# Tuning a minibinder against aralkylamine N-acetyltransferase

Target, an aralkylamine N-acetyltransferase from Obtectomera: MADFVVVMPSMKDAVIQHLRDSFFADEPLNKAVGLCERGQPHAALERLCLATMTDGLSIAAMDGDKVLGVALNGILRHGDIEQSIEKIKQSTDEKFNKIFNILYTVSRDLNLFNTFEVDLIMECRIISVHENARGRGLAKELMKRSIDLARDNEFKLFKVDATGAFSQRICRSLSLEELKSVRYDEYCDESGTPIFRVPPPDHALCVMILKLP

Starting binder, 73 residues: MSRKRRRLRRRVREFLDMLPGSDIEAFPDEIEEIIGILRNFLKRLAPDENFEDYTDEELEEVLEEVLEELRSQ

Computed backbone of the complex, before any changes:
């Protein structure tokens, strides 16, 4: 049986190692561009994960001291998306930039803060379950608990950038609604060539949202 | 130094250890934003320690002290 806990600073190394072994290599866009080698560090992703954990809203599924899975949840504030876009313009990490450009520009264009009249958004940035712990409903439970945490902390909007069929199905099962979909085979450079070649069953980036009372 | 302030310093060290290096380097120029992030960290990750009594100025002092210690390594 898994124990679900808020990620504490003492857990940061275990969470990062879990991500190196799972999400970093397995996420559909990371995999499509070959961003990460399994088990190996990735400086920019680890910085994002560590910064996200400082918000105190991330959740781990634990078996004793072993991390079975995590939901890394962060606070999105006015100006954060624009700042992130500026940072990737200054970066030479082409693979990282390719992935985060679609994520940040799609979200920027939705004008979320004005559209939903909110000053803060809780964003589930990463959902990851160790391959040996899959098929037990842990990812759904992690996201459900993330939503409960958003309610308990008085967020009015919860957001997920769901890059694949699995995460999209979990979002829909928890009543998140699709605000925007961008098909990978329609996301092309100036010459009409798709930026990502993503194999089935993953077809689109979906920005999924849940309004909270 | 009081027990409470010693615990605060430990939490501030944990907080700074989790921040990206670029955010640490920008710290003096973005103090108001960093204090807000630190308060959120303390509220969510050390709720029973009652650090809410510290003023922004007091938290800034502790941040500067810990930053000086880290820079002197």
């Amino acid at each position: 049986m898994a124990d679900f806990v808020v990620v504490m600073p003492s857990m940061k190394d275990a969470v990062i190692q879990h991500l190196r072994d799972s999400f970093f290599a397995d996420e559909p866009l990371n995999k499509a561009v070959g961003l990460c080698e399994r088990g190996q560090p990735h400086a920019a992703l680890e910085r994002l994960c560590l910064a996200t954990m400082t918000d105190g809203l991330s959740i781990a599924a634990m078996d004793g001291d072993k991390v079975l899975g995590v939901a890394l949840n962060g606070i999105l504030r006015h100006g954060d998306i624009e700042q992130s876009i500026e940072k990737i313009k200054q970066s030479t990490d082409e693979k990282f930039n390719k992935i985060f450009n679609i994520l940040y520009t799609v979200s920027r264009d939705l004008n979320l803060f004005n559209t939903f009249e909110v000053d803060l958004i809780m964003e589930c940035r990463i959902i990851s379950v160790h391959e040996n712990a899959r098929g037990r409903g842990l990812a759904k439970e992690l996201m459900k608990r993330s939503i409960d945490l958003a309610r308990d902390n008085e967020f009015k909007l919860f957001k997920v950038d769901a890059t694949g069929a699995f995460s999209q199905r979990i979002c829909r099962s928890l009543s998140l609604e699709e605000l925007k979909s961008v098909r990978y085979d329609e996301y092309c450079d100036e010459s009409g060539t798709p930026i990502f070649r993503v194999p089935p069953p993953d077809h689109a980036l979906c920005v999924m949202i849940l309004k909270l009372p | 130094m009081s027990r409470k302030r010693r615990r605060l310093r430990r939490r501030v060290r944990e907080f700074l250890d989790m921040l990206p290096g670029s955010d640490i380097e920008a710290f003096p120029d973005e103090i108001e934003e960093i204090i807000g992030i630190l308060r959120n960290f303390l509220k969510r990750l050390a709720p029973d320690e009652n650090f809410e009594d510290y003023t922004d100025e007091e938290l800034e002092e502790v941040l500067e002290e810990v930053l000086e210690e880290l820079r002197s390594q």

The site of interest on the target takes in Val6 to Pro9, Lys12, the helical stretch from Leu50 to Asp55 and the loop residues Gly56 and Leu57, along with Ile75, Arg77, Lys87 and Asn153. It offers a mix of nonpolar surface and charged side chains.

Every structure and outcome here is a computer prediction, with no lab measurement behind it. Each variant is compared with the working design, meaning the best one so far. At first that is the starting binder, which the modelling cannot place on the target with confidence.

## M18A

With M18A, binding is predicted to weaken. The mutation cuts a long, flexible side chain in the binder's first helix down to a methyl group. Neither version docks convincingly, so lost nonpolar surface is only a guess at the cause. Met18 stays.

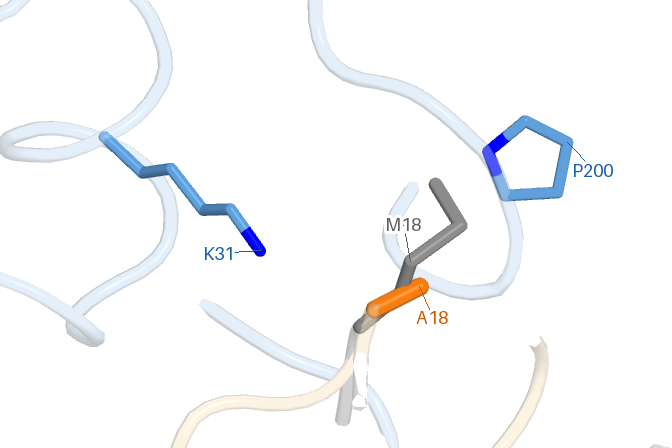
M18A near target Lys31 and Pro200, with the old binder laid onto the new pose, the old side chain gray, the new one orange and target residues blue. Throughout, dashed lines are the polar contacts of just the one model drawn; the discussion ignores those that don't recur across predictions.

## D17E

If D17E is made, predicted binding is likely to be comparable. Glutamate keeps the negative charge at this first-helix position and reaches one carbon further. It only grazes target Lys12, apparently too little to matter, and the mutation is not kept.

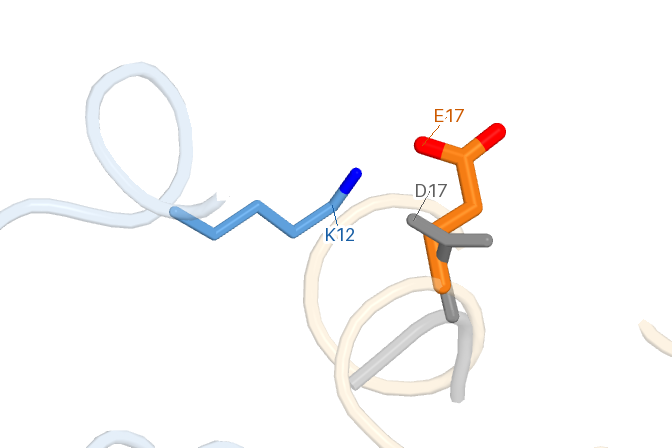
D17E beside target Lys12.

## P20Q

With P20Q, the modelled complex seems more loosely bound. Binder Pro20 sits in the loop after the first helix, where glutamine would allow more backbone freedom. That might be the cost, but the pose is uncertain both before and after. The proline stays.

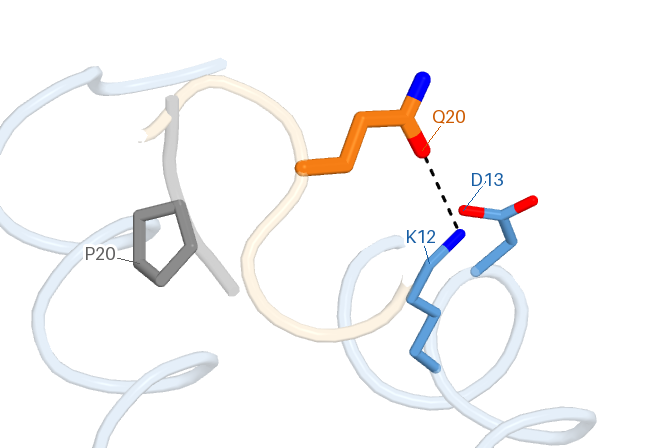
P20Q near target Lys12 and Asp13, with the old binder laid onto the new pose.

## L45R

With L45R, the prediction is that the binder may well hold the target less avidly. This puts a charge in place of a hydrophobic side chain at the end of the second helix. Neither version has a trustworthy pose to explain the drop, and Leu45 is retained.

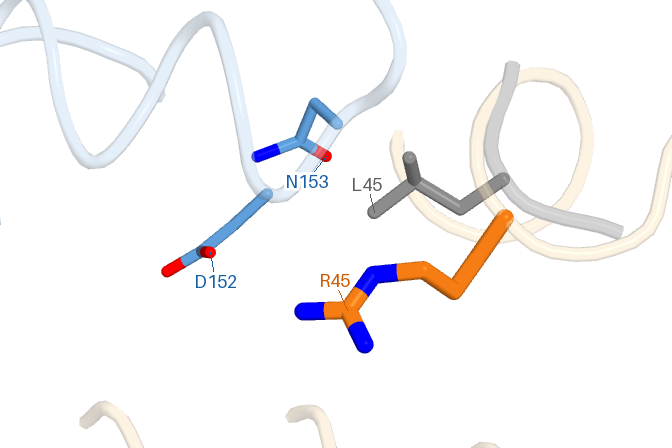
L45R near target Asp152 and Asn153, with the old binder laid onto the new pose.

## D17G

With D17G, computed binding holds steady. Glycine removes the side chain and generally makes a helix less stable, yet the result hardly moves. The binder still has no settled position, so this says little about what Asp17 could do in a docked complex. The working design is unchanged.

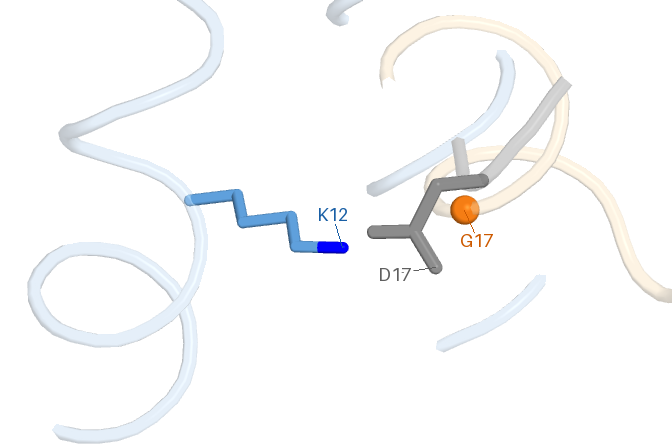
D17G beside target Lys12.

## D17V, M18T and P20W

If D17V, M18T and P20W are made together, binding is expected to be poorer. Two beta-branched residues, which helices tend to disfavor, enter the first helix, and a bulky ring enters the loop. With no reliable pose and three simultaneous mutations, the loss cannot be assigned to any one. All are dropped.

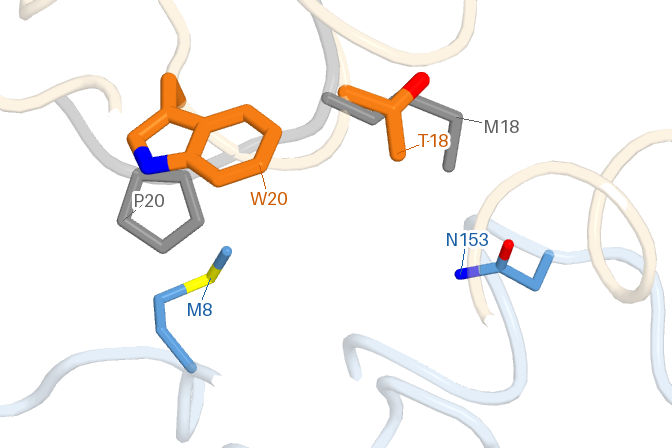
M18T and P20W near target Met8 and Asn153, with the old binder laid onto the new pose.

## M18L

With M18L, the predicted complex seems more tightly bound. The binder now takes up a defined pose, with Leu18 nestled against target Pro9, Lys12, Leu50, Met53 and Thr54.

Those residues make a largely nonpolar patch, counting the methyl of Thr54 and the carbon chain of Lys12. Leucine is about as large as methionine, but branched and less flexible, so it plausibly fills the patch with less freedom to lose. Alanine, tried earlier, would offer much less surface. M18L becomes the working design.

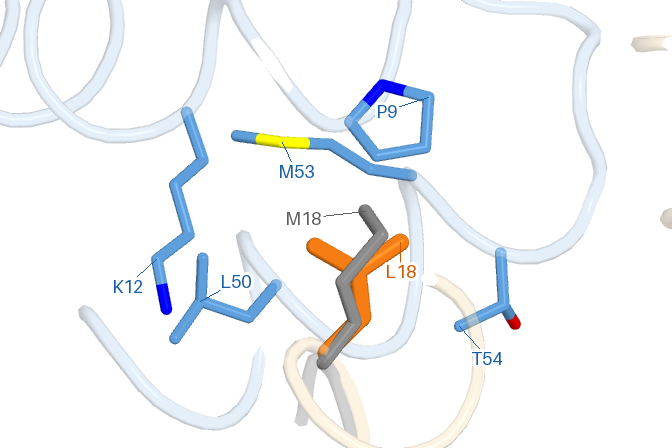
M18L among target Pro9, Lys12, Leu50, Met53 and Thr54.

## E14Q, F15L and P20N

With E14Q, F15L and P20N, the binder may well grip the target far less avidly, according to the prediction. In the working design, first-helix residues Glu14 and Phe15 rest on target Pro9 and Thr54 respectively, while loop residue Pro20 lies against target Arg47.

The variant gives up a charge, an aromatic ring and a backbone constraint at once, and no longer docks with confidence. These contacts may have supported Leu18, though their individual worth is unresolved. The mutations are discarded.

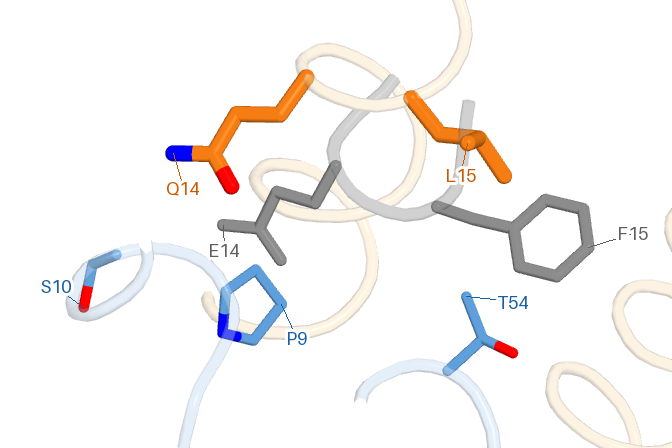
E14Q and F15L near target Pro9, Ser10 and Thr54, with the variant laid onto the earlier design's pose.

## A46F

With A46F, predicted binding improves greatly. Binder Ala46, in the loop after the second helix, has no consistent contact with the target. Phenylalanine reaches across to lie against target Met8 and Pro9.

Aromatic rings pair well with both methionine and proline, and this one probably adds a second hydrophobic anchor beside Leu18. A salt bridge between binder Asp17 and target Lys12 disappears, which suggests the new packing is worth more than that ion pair. A46F joins the working design.

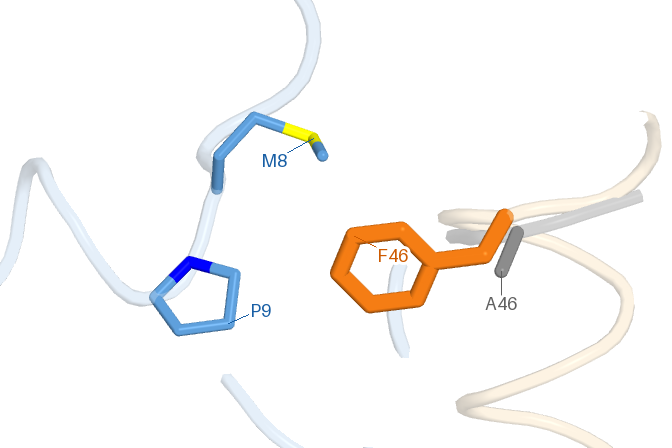
A46F against target Met8 and Pro9.

## L18M, P20A and Q73R

If L18M, P20A and Q73R are made, computed binding is likely to be far poorer. Leu18 in the working design touches target Lys12, Leu50, Met53 and Thr54. Methionine keeps the last two and picks up Pro9, but lets go of Lys12 and Leu50. Ala20 loses the proline's contact with target Arg47, and the binder's last residue, 73, makes no lasting contact in either form.

Binder Asp17 also loses a backbone hydrogen bond to target Lys12, while a presumably unfavorable approach of binder Glu33 to target Asp80 goes away. The earlier single mutation makes Met18 a reasonable suspect, but it is not isolated here. None of the three is kept.

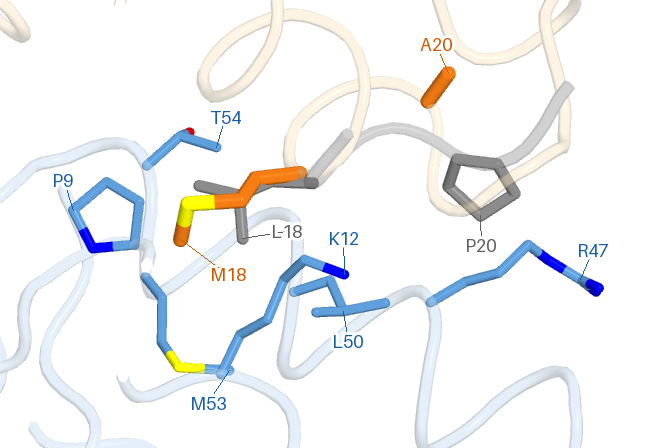
L18M and P20A with target Pro9, Lys12, Arg47, Leu50, Met53 and Thr54.

## L18F

With L18F, the modelled complex seems far more loosely bound. The ring still meets target Lys12, Met53 and Thr54 and adds Pro9, but it misses Leu50. Binder Phe15 also comes off target Thr54, and binder Leu45 comes off target Pro9.

A large, flat side chain seems to fit this patch badly enough to disturb its neighbors. Since both methionine and phenylalanine lose Leu50, shape appears to matter here as well as hydrophobicity. Leu18 stays.

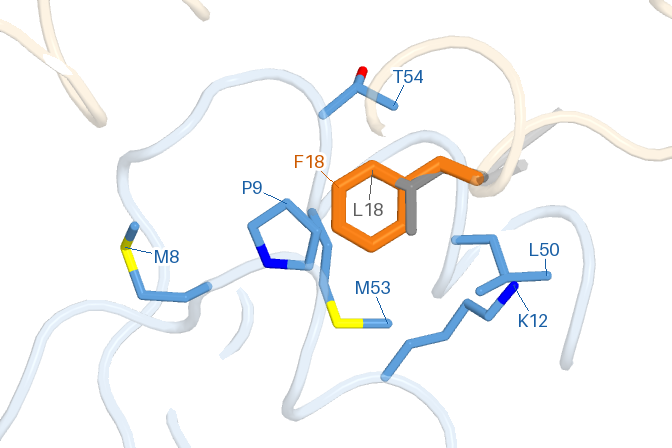
L18F among target Met8, Pro9, Lys12, Leu50, Met53 and Thr54.

## I37R

With I37R, the binder may well bind just as before, going by the prediction. Ile37, in the second helix, only brushes target Thr54, Asp55 and Arg77. Its replacement brings a positive charge close to that of Arg77. You might expect a penalty, but at a peripheral position water may screen the repulsion. The mutation is not adopted at this point.

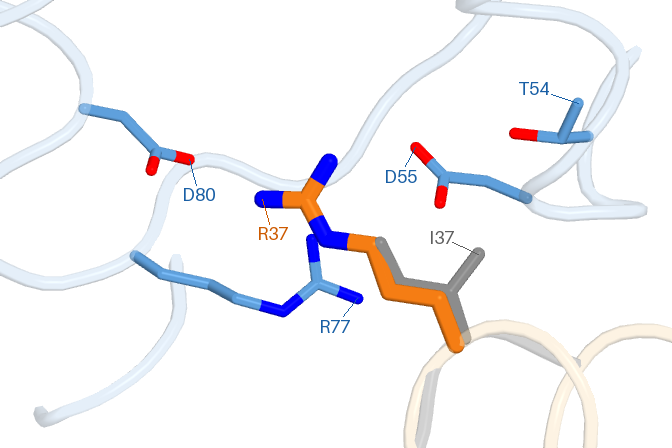
I37R near target Thr54, Asp55, Arg77 and Asp80.

## A26D, I37R and N40G

With A26D, I37R and N40G, all in the second helix, binding is predicted to improve. Position 26 has no regular target contact before or after, and Gly40 gives up the asparagine's glancing touch on target Arg77. Arg37 is again close to that like charge, but now also packs against Arg77, as arginines can by stacking their flat ends.

Elsewhere, binder Leu19 gains contact with target Thr54, and binder Arg44 loses a hydrogen bond to target Asn153. Perhaps removing the side chain at 40 lets the binder settle differently. I37R alone was neutral, so the gain seems to need at least one of its companions, though we cannot say which. All three enter the working design.

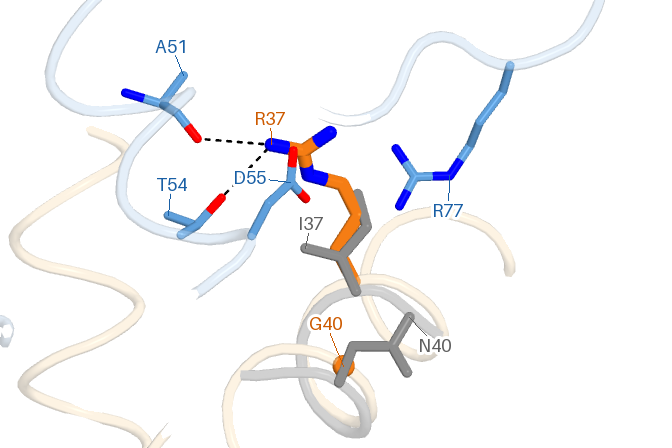
I37R and N40G near target Ala51, Thr54, Asp55 and Arg77.

## E52D

If E52D is made, predicted binding should be comparable. This binder loop position makes no sustained contact with either acid, so shortening the side chain while keeping its charge has little to affect. Glu52 remains.

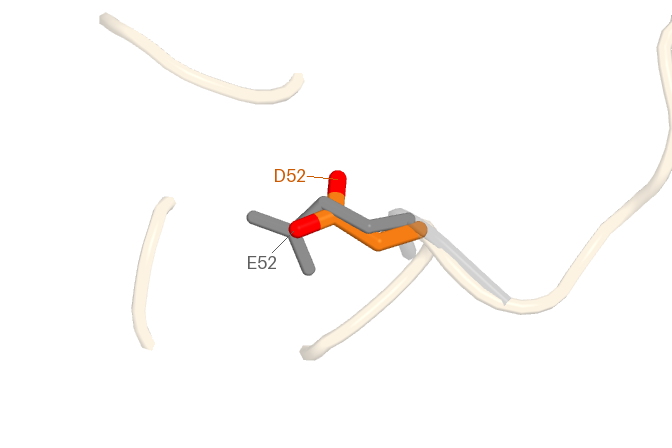
E52D, with no target residue close enough to be drawn.

## E14D, F15L and D23N

With E14D, F15L and D23N, the computed complex seems much more loosely bound. The smaller side chains at 14 and 15 lose their contacts with target Pro9 and Thr54. In the second helix, Asn23 loses the aspartate's marginal contact with target Lys87.

The pose shifts too, taking binder Leu18 off target Leu50 and binder Phe46 off target Pro9. Both variants containing F15L fare very poorly, but both also alter Glu14 and a third residue, so the ring's own role is unproven. The working design stands.

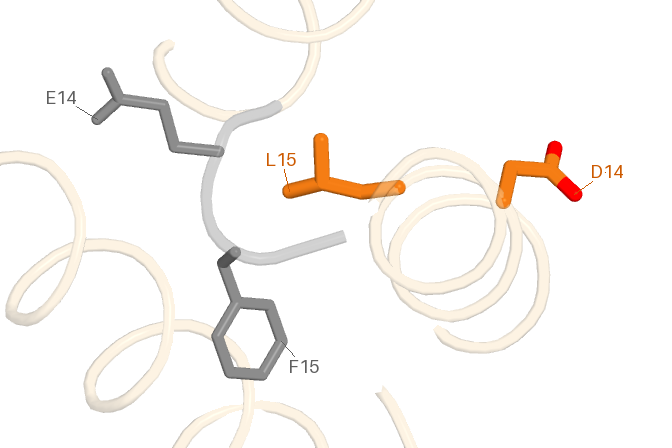
E14D and F15L, with the old binder laid onto the new pose and no target residue close enough to be drawn.

## R10K

With R10K, the binder is expected to hold the target much as before. One positive side chain replaces another in the first helix, and neither engages the target consistently. Arg10 is kept.

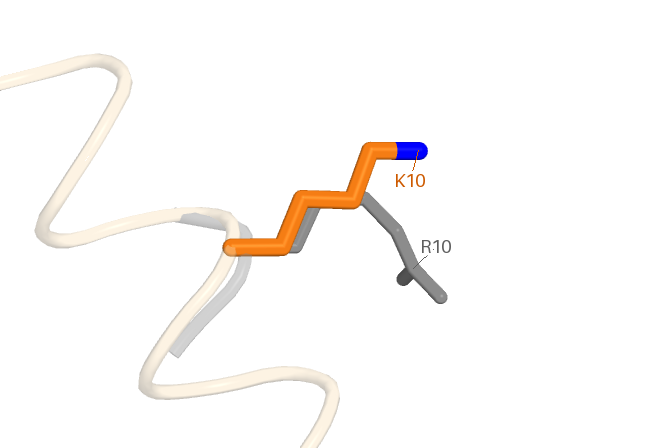
R10K, with no target residue close enough to be drawn.

## K4L

With K4L, modelled binding holds steady. Near the start of the first helix, neither lysine nor leucine has a stable target contact, so the added hydrophobic surface presumably finds no partner. The mutation is left out.

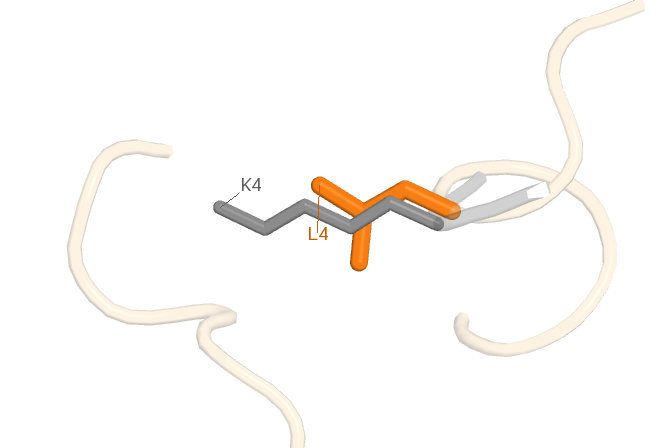
K4L, with no target residue close enough to be drawn.

## The resulting design

The best design overall carries M18L, A26D, I37R, N40G and A46F. It is predicted to bind far better than the starting binder, with a confidently modelled interface.

Final sequence: MSRKRRRLRRRVREFLDLLPGSDIEDFPDEIEEIIGRLRGFLKRLFPDENFEDYTDEELEEVLEEVLEELRSQ

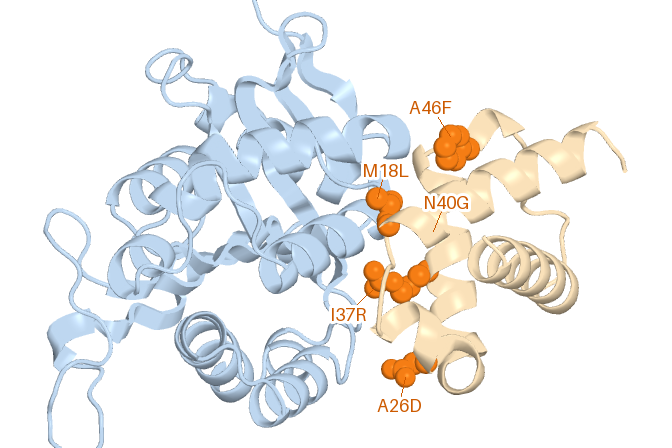
The whole final complex, with the target pale blue, the binder pale orange and side chains that differ from the start as orange spheres.

## What this target wants from a binder

The predictions favor two hydrophobic anchors: leucine at binder position 18, against target Lys12, Leu50, Met53 and Thr54, and an aromatic ring at 46, over target Met8 and Pro9. Each is supported by a single mutation.

Around them, the modelled interface uses nonpolar side chains at 15, 19, 41 and 45. Binder Phe15 and Leu19 cover target Thr54, Phe41 spans Pro9 and Thr54, and Leu45 meets Met8, Pro9 and Gly56. Binder Glu14 also rests on target Pro9. Polar contacts include a backbone hydrogen bond from binder Asp17 to target Lys12, and one from binder Arg44 to the backbone of target Asp55, with Arg44 also lying along Gly56 and Leu57. Binder Arg37 is favored only in combination, tested here with Asp26 and Gly40.

The predictions argue against alanine, methionine or phenylalanine at 18, and against altering Glu14 and Phe15 together. More tentatively, they disfavor a positive charge at 45 or replacing Pro20. The substitutions at 4, 10 and 52, which lack steady target contacts, make little predicted difference.